# Mutating a minibinder against a peptidase C1A protein

Our target was the peptidase C1A papain C-terminal domain-containing protein.

Target sequence: MLGRKKNQAPASGKAKTTDTFQLETEEDIQKAIMTDGPVEAGFTVYKSFMSYQSGVYERHWWKVWDTVEGGHAVKIVGWGVENDTEYWIIANSWSTQWGEDGFFRILRGKNECGIESQVFAGHAAVPSEKDVISEA

Starting minibinder: MSLRFSDKALRRLLRRLRKMTKERIEPGKPIVVKDDKGNEVTFSHEGALEVVYELLERRGIPFSQ

Folding the sequences together gives this model.
């Protein structure tokens, strides 16, 4: 019964081919989270983000020493408001001791660090989460 | 930490989420909760479960499977 071993996925890597599409507005991002679950987002990482500990992260443009470290893909799981400050709730893939138990919050509605301009809906977030069974 | 739910609040939220699943409440309805400071936080049902499970596991708090 096991003659079909064509699915040797471990050697080929587990790439999920999905129908992903880019979300263009804060409202569309919120709608996608409500209907499809968490969404993947890319944003620009600045040096100040590397030392984030808690709170709603916001970059200040006048801090010229706060230079770009690179781009980073994360998962937006929700949003909220704190003291009239709107934010996204983001699951980071770094350390459980980093940030707010491995999560962070970032300013919402102002495309902070590009968080709202590289957002994709679909199932891409699931394959990137500890889906390393390829070595099992 | 500002994104904090007490251990008690996380357990209450998990019970609420599991009850919604058992009662077949529409999955498209937003999950709106208040954090420990009273701030409104909104998740999808799936997103809320992910956050709750992640936080409980990271804090070493037992929960039923």

Everything said here about structures and binding comes from computational prediction, not measurement.

## 1. Met1, Ser44 and Arg58

We began with leucine in place of Met1, phenylalanine in place of Ser44 and tyrosine in place of Arg58. On the target, Met1 grazed Gly99 and Asp101, Ser44 lay against Ile33 and Met34, and Arg58 touched Thr96 and Gly102 while hydrogen-bonding to Asp101's backbone.

Next to the starting design, our first baseline, this mutant was predicted to bind worse. No reliable pose emerged, and we could not single out one mutation.

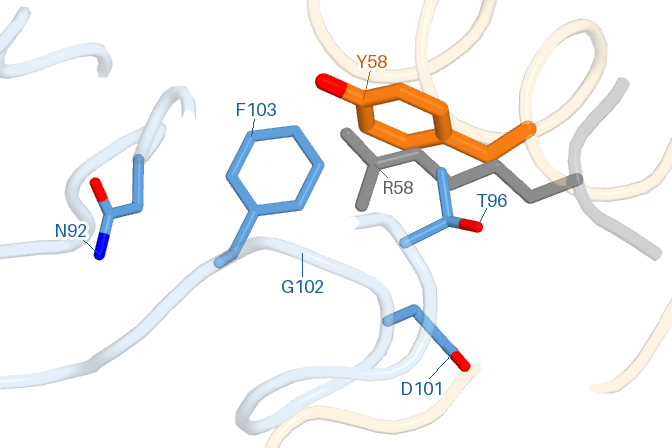
Tyrosine in place of Arg58 near the target's Thr96, Asp101 and Gly102, with the old side chain gray, the new one orange and target residues blue. Here and below, any dashes link polar atoms that lie close in one sampled model; the discussion ignores those that don't recur across predictions.

## 2. Gly47

Next came asparagine in place of Gly47, which brushed the target's Pro38 and Val77 from the binder's second helix.

Predicted binding was judged worse, and the binder's placement became uncertain. There was probably little room for a side chain here.

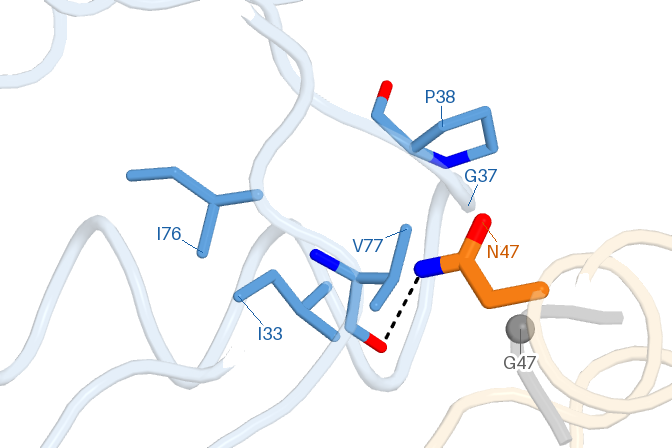
Asparagine in place of Gly47, near the target's Pro38 and Val77.

## 3. Leu55

Along that helix we tried tyrosine in place of Leu55, which rested on the target's Asp101 and Phe103.

The modelling made this a likely setback, with no dependable pose. Perhaps the long, rigid ring could not fit where leucine did.

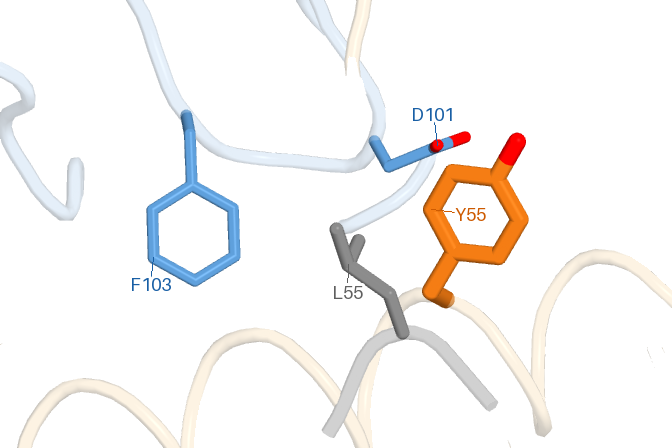
Tyrosine in place of Leu55, beside the target's Asp101 and Phe103.

## 4. Leu3, Lys29 and Arg59

This mutant had tyrosine in place of Leu3, valine in place of Lys29 and tyrosine in place of Arg59. Only Arg59 had a steady partner, forming a salt bridge with the target's Asp101.

The predicted complex weakened and had no clear arrangement. Losing the charge pair was one possible cause, but it was never tested alone.

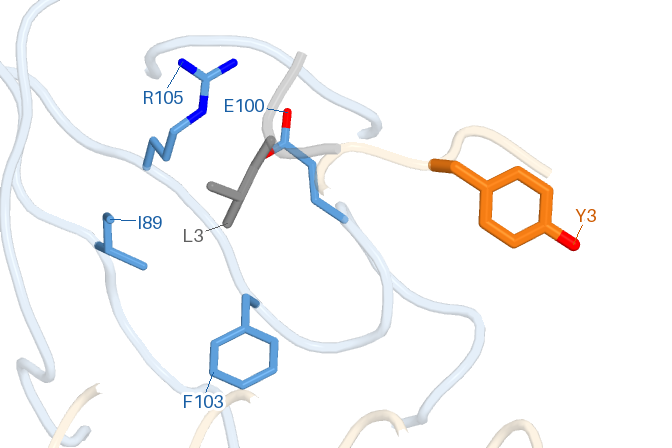
Tyrosine in place of Leu3, overlaid on the earlier pose near the target's Glu100, Phe103 and Arg105.

## 5. Phe43

In the binder's second strand we put leucine in place of Phe43, which covered the target's Val77, Gly78 and Ile89.

The computed interaction kept about the baseline's strength. Leucine reached only Val77, while the binder's Arg58 found a salt bridge with the target's Asp101, among other shifts that may have compensated. We kept phenylalanine.

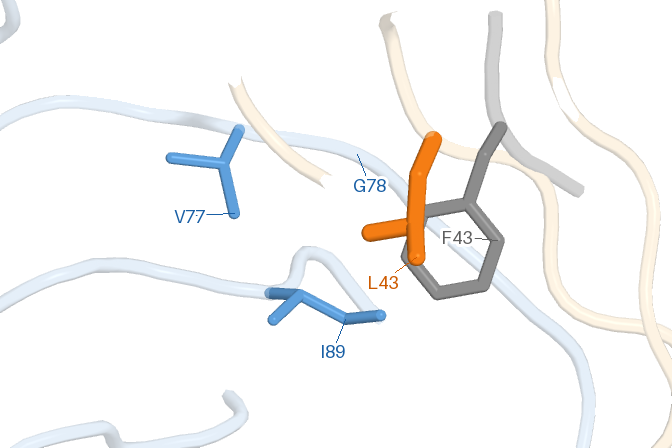
Leucine in place of Phe43, with the target's Val77, Gly78 and Ile89.

## 6. Lys29

Then came phenylalanine in place of Lys29, a loop residue with no lasting target contact.

This appeared inconsequential for predicted binding. The ring found no partner either, and the neighbouring Pro30 slipped off the target's Met34. Lysine stayed.

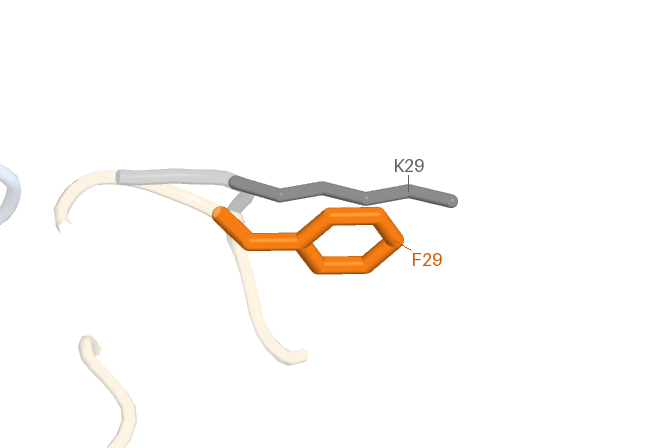
Phenylalanine in place of Lys29, with no target residue near enough to draw.

## 7. Glu50

Back on the second helix, we tried phenylalanine in place of Glu50, giving up a salt bridge with the target's Lys75.

Next to the baseline, this mutant was predicted to bind better. The ring settled onto the target's Val77, Ala91 and Phe103, and the binder's Leu3 also reached Phe103. Covering that nonpolar patch was probably worth more than the charge pair. This became our baseline.

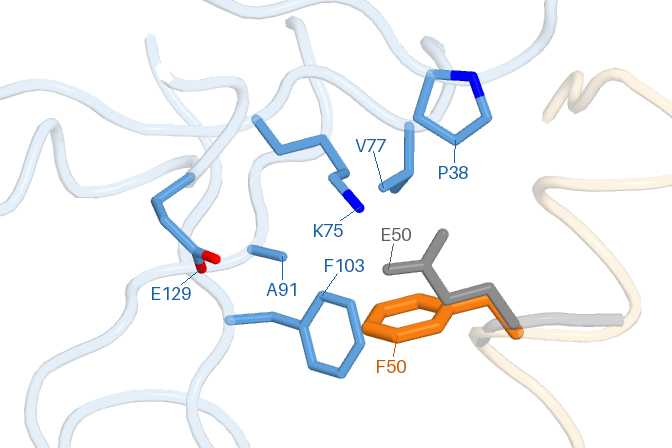
Phenylalanine in place of Glu50, among the target's Lys75, Val77, Ala91 and Phe103.

## 8. Thr42

Here we put isoleucine in place of Thr42, which leaned on the target's Trp79 and paired with it backbone to backbone.

Computed binding was judged equivalent. Isoleucine preserved both interactions, presumably because it is also branched and suited to strands, and the pairing needs no hydroxyl. Threonine stayed.

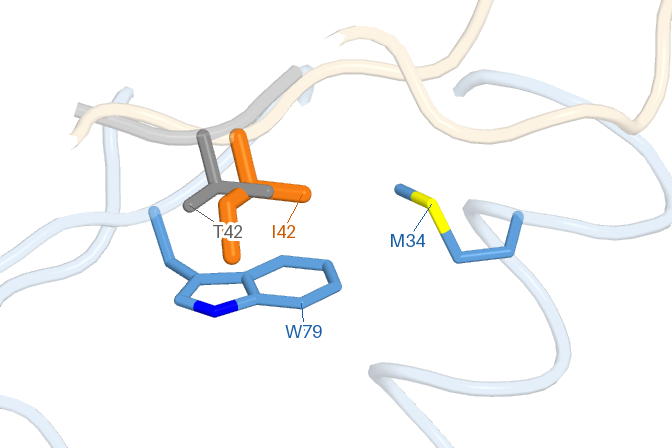
Isoleucine in place of Thr42, near the target's Met34 and Trp79.

## 9. Gly28, Phe43 and Arg58

This mutant combined alanine in place of Gly28, methionine in place of Phe43 and phenylalanine in place of Arg58. On the target, Gly28 skimmed Met34, Phe43 covered Val77, Gly78 and Ile89, and Arg58 touched Thr96.

The combination was a likely setback for predicted binding, and no convincing pose appeared. Both mutants with an aromatic at 58 had now fared worse, though each carried other mutations.

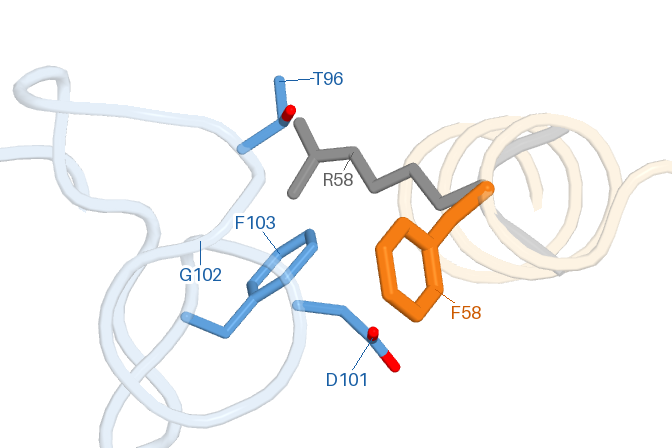
Phenylalanine in place of Arg58, overlaid on the earlier pose near the target's Thr96, Asp101 and Phe103.

## 10. Glu46

Next was aspartate in place of Glu46, a second-helix residue lying against the target's Pro38.

Owing to this mutation, the modelled complex strengthened. Aspartate only grazed the target's Gly37 and Pro38, while the binder's Met1 gained a backbone hydrogen bond with the target's Asp101. The shorter acid may have let the binder seat more comfortably. We carried it forward.

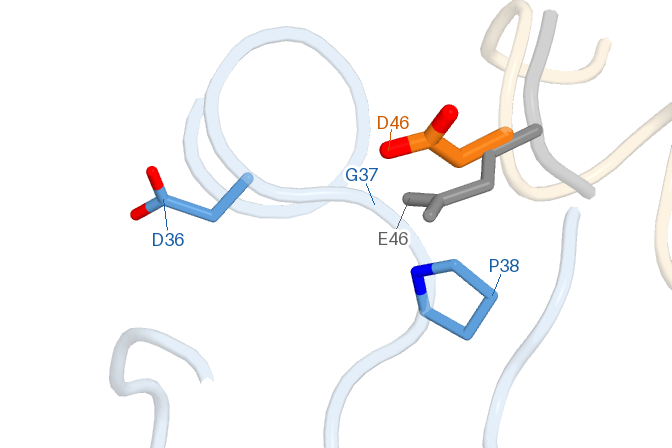
Aspartate in place of Glu46, beside the target's Asp36, Gly37 and Pro38.

## 11. Val51

We then tried phenylalanine in place of Val51, which touched the target's Val77 and Phe103.

The predicted interaction held roughly the baseline's strength. The ring traded Val77 for Ile89 and kept Phe103, but the binder's Met1 and Leu3 lost backbone hydrogen bonds to the target's Asp101. The changes may have cancelled, and the baseline stood.

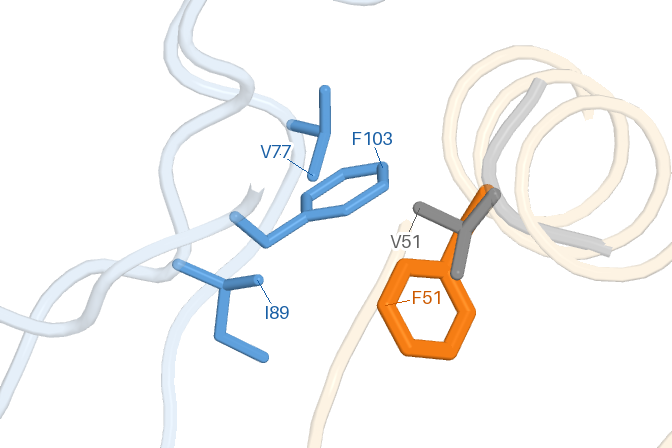
Phenylalanine in place of Val51, with the target's Val77, Ile89 and Phe103.

## 12. Phe50

Now came arginine in place of Phe50, the ring on the target's Val77, Ala91 and Phe103.

This appeared highly detrimental to predicted binding, leaving no trustworthy pose. Arginine would bring charge onto a nonpolar patch, and the target's nearby Lys75 might repel it too.

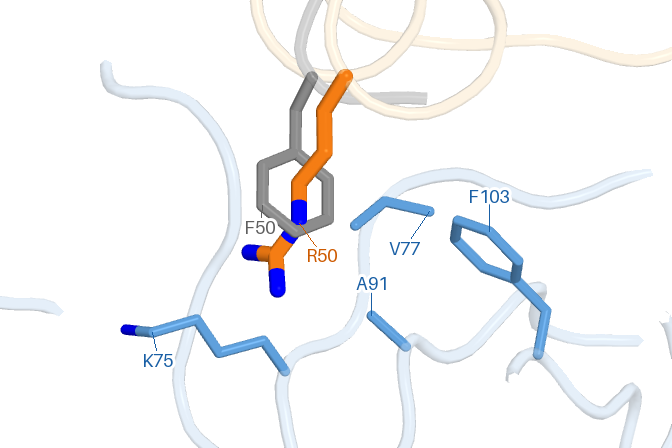
Arginine in place of Phe50, near the target's Lys75, Val77, Ala91 and Phe103.

## 13. Ser44

We put valine in place of Ser44, a loop residue that nestled against the target's Ile33 and Met34 and now hydrogen-bonded to Ile33's backbone.

Next to the baseline, this mutant was predicted to bind far worse, with no settled pose. The site probably needed something small and polar, which would also fit the earlier mutant carrying phenylalanine here.

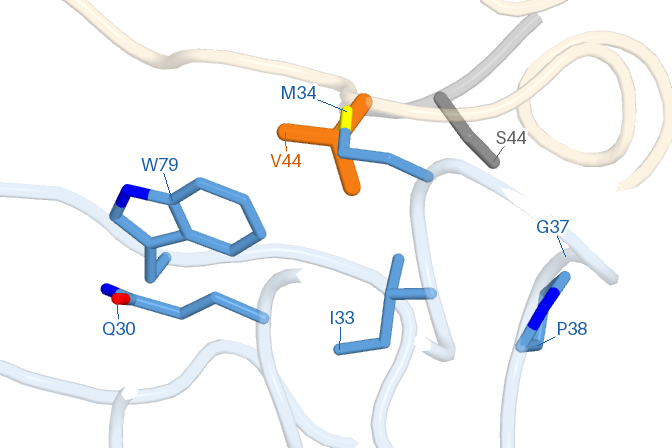
Valine in place of Ser44, overlaid on the earlier pose near the target's Ile33 and Met34.

## 14. Pro30

Then we tried leucine in place of Pro30, by now only lightly touching the target's Met34.

Predicted binding was judged worse, even though leucine pressed against both Met34 and Trp79 on the target. The contacts did not explain this; perhaps proline's rigidity had supported the binder's loop.

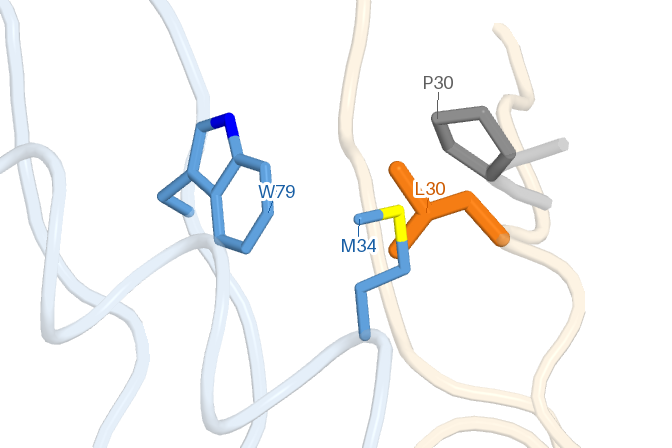
Leucine in place of Pro30, beside the target's Met34 and Trp79.

## 15. Arg4, Thr42 and Phe50

This mutant had valine in place of Arg4, proline in place of Thr42 and arginine in place of Phe50. On the target, Arg4 formed a salt bridge with Glu82 but sat near the like-charged Arg105, Thr42 paired with Trp79, and Phe50 covered the nonpolar patch.

The modelling marked a likely major setback, with no credible pose. Arginine at 50 had done comparable harm alone. Proline, lacking a backbone NH, may also have disrupted the strand pairing.

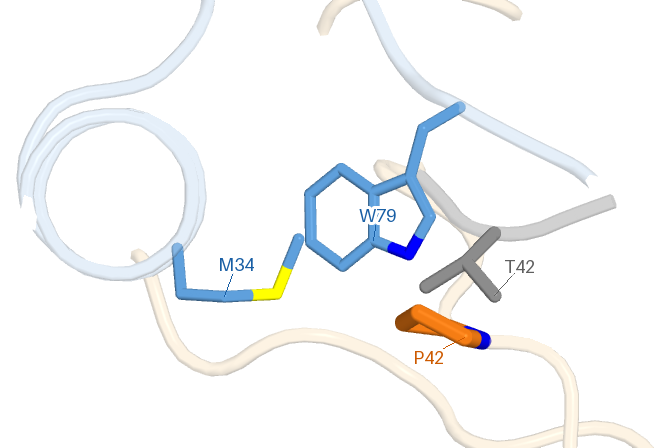
Proline in place of Thr42, overlaid on the earlier pose near the target's Met34 and Trp79.

## 16. Asp46

We returned to the second helix with valine in place of Asp46, which just brushed the target's Gly37 and Pro38.

The predicted complex weakened sharply. Valine sat against Pro38, but the binder's Met1 and Leu3 lost their backbone bonds to the target's Asp101, and its Phe43 left the target's Gly78. With both acids faring better, this site seemed to prefer polarity or charge to a branched hydrophobe.

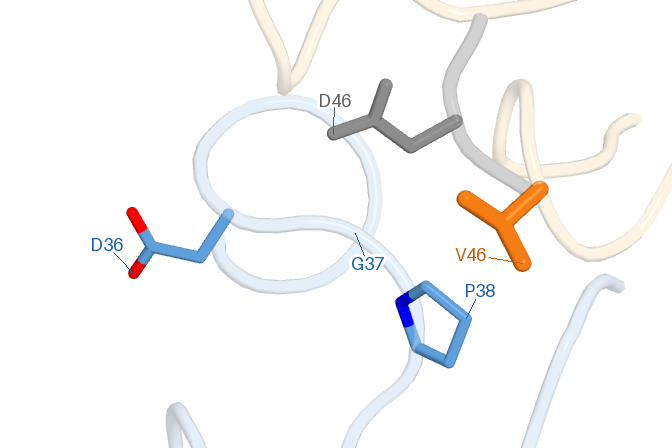
Valine in place of Asp46, near the target's Asp36, Gly37 and Pro38.

## 17. Arg4, Pro27 and Ile61

Here we had glycine in place of Arg4, lysine in place of Pro27 and valine in place of Ile61. Of these loop residues, only Arg4 engaged the target, attracted to Glu82 yet close to Arg105.

The computed interaction gained strength over the baseline. None of the new residues made steady contact, but the binder's Lys37 took over the salt bridge with Glu82, and its Arg58 formed one with the target's Asp101. Relief of repulsion from Arg105 may have helped, though no mutation was isolated. All three entered the baseline.

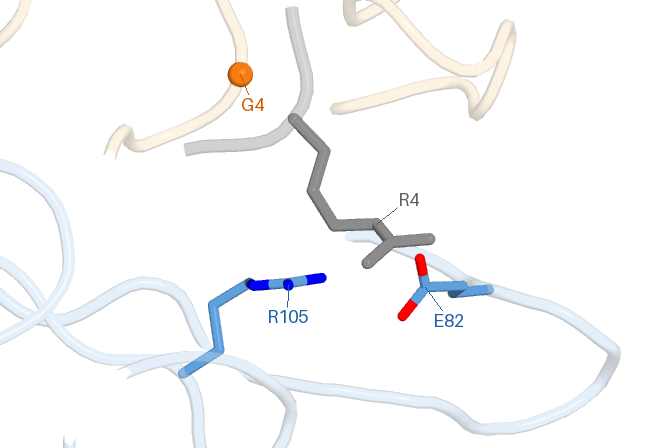
Glycine in place of Arg4, with the target's Glu82 and Arg105.

## 18. Ile25, Val51 and Tyr53

This mutant combined serine in place of Ile25, phenylalanine in place of Val51 and arginine in place of Tyr53. Ile25 had no steady partner, Val51 touched the target's Val77 and Phe103, and Tyr53 rested on its Val132.

Together they appeared beneficial to predicted binding, and we kept them. Phe51 lay on the target's Ile89 and Phe103, while Ser25 and Arg53 made no lasting contact. The binder's Phe50 shifted from Phe103 toward Lys75, and its Glu40 regained backbone pairing with the target's Val81. Phe51 alone had been neutral on an earlier baseline, so we could not assign the credit.

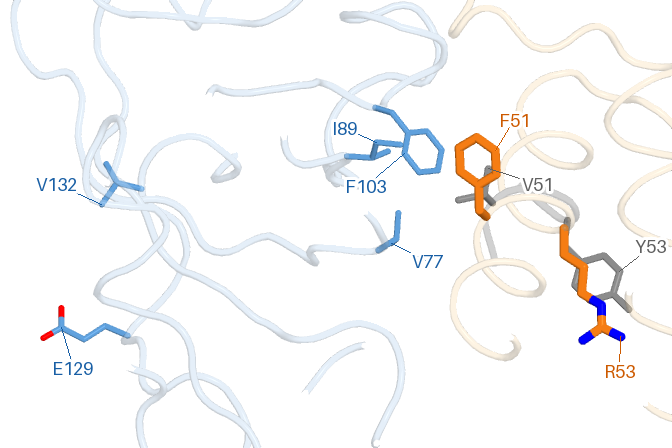
Phenylalanine in place of Val51 and arginine in place of Tyr53, with the target's Val77, Ile89, Phe103 and Val132.

## What this target wants

That mutant was our best design, with a confidently modelled interface and far better predicted binding than the start. It carried Gly4, Ser25, Lys27, Asp46, Phe50, Phe51, Arg53 and Val61.

Final sequence: MSLGFSDKALRRLLRRLRKMTKERSEKGKPIVVKDDKGNEVTFSHDGALFFVRELLERRGVPFSQ

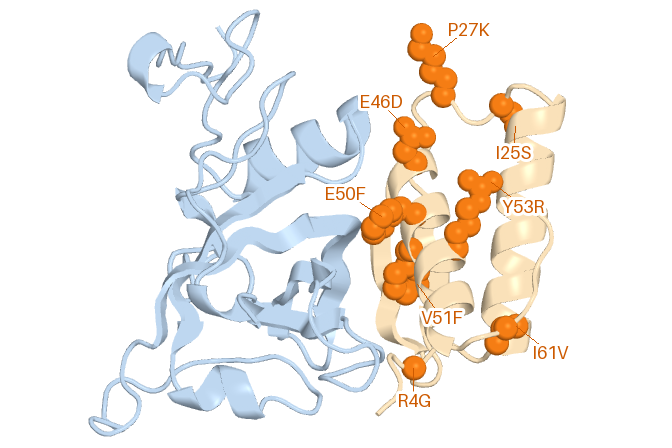
The final complex, with the target pale blue, the binder pale orange and side chains that differ from the start as orange spheres.

The predictions favored a binder strand pairing through Glu40 and Thr42 with the target's Val81 and Trp79. Around it, they favored hydrophobic side chains at binder positions 3, 41, 43, 50, 51 and 55, covering the target's Val77, Ile89, Ala91 and Phe103. The clearest case was phenylalanine at 50, whereas 43 and 51 each accepted an aliphatic or aromatic residue.

At the edges, the favored design had a small hydrogen-bonding serine at 44, a short acid at 46, glycine at 47 and proline at 30. Its Lys37 paired with the target's Glu82, and its Arg58 and Arg59 held the target's loop around Asp101.

The predictions argued against charge at 50, valine at 44 or 46, asparagine at 47, tyrosine at 55 and leucine at 30. Aromatics at 58 or 59 and proline at 42 were also suspect, but were seen only alongside other mutations.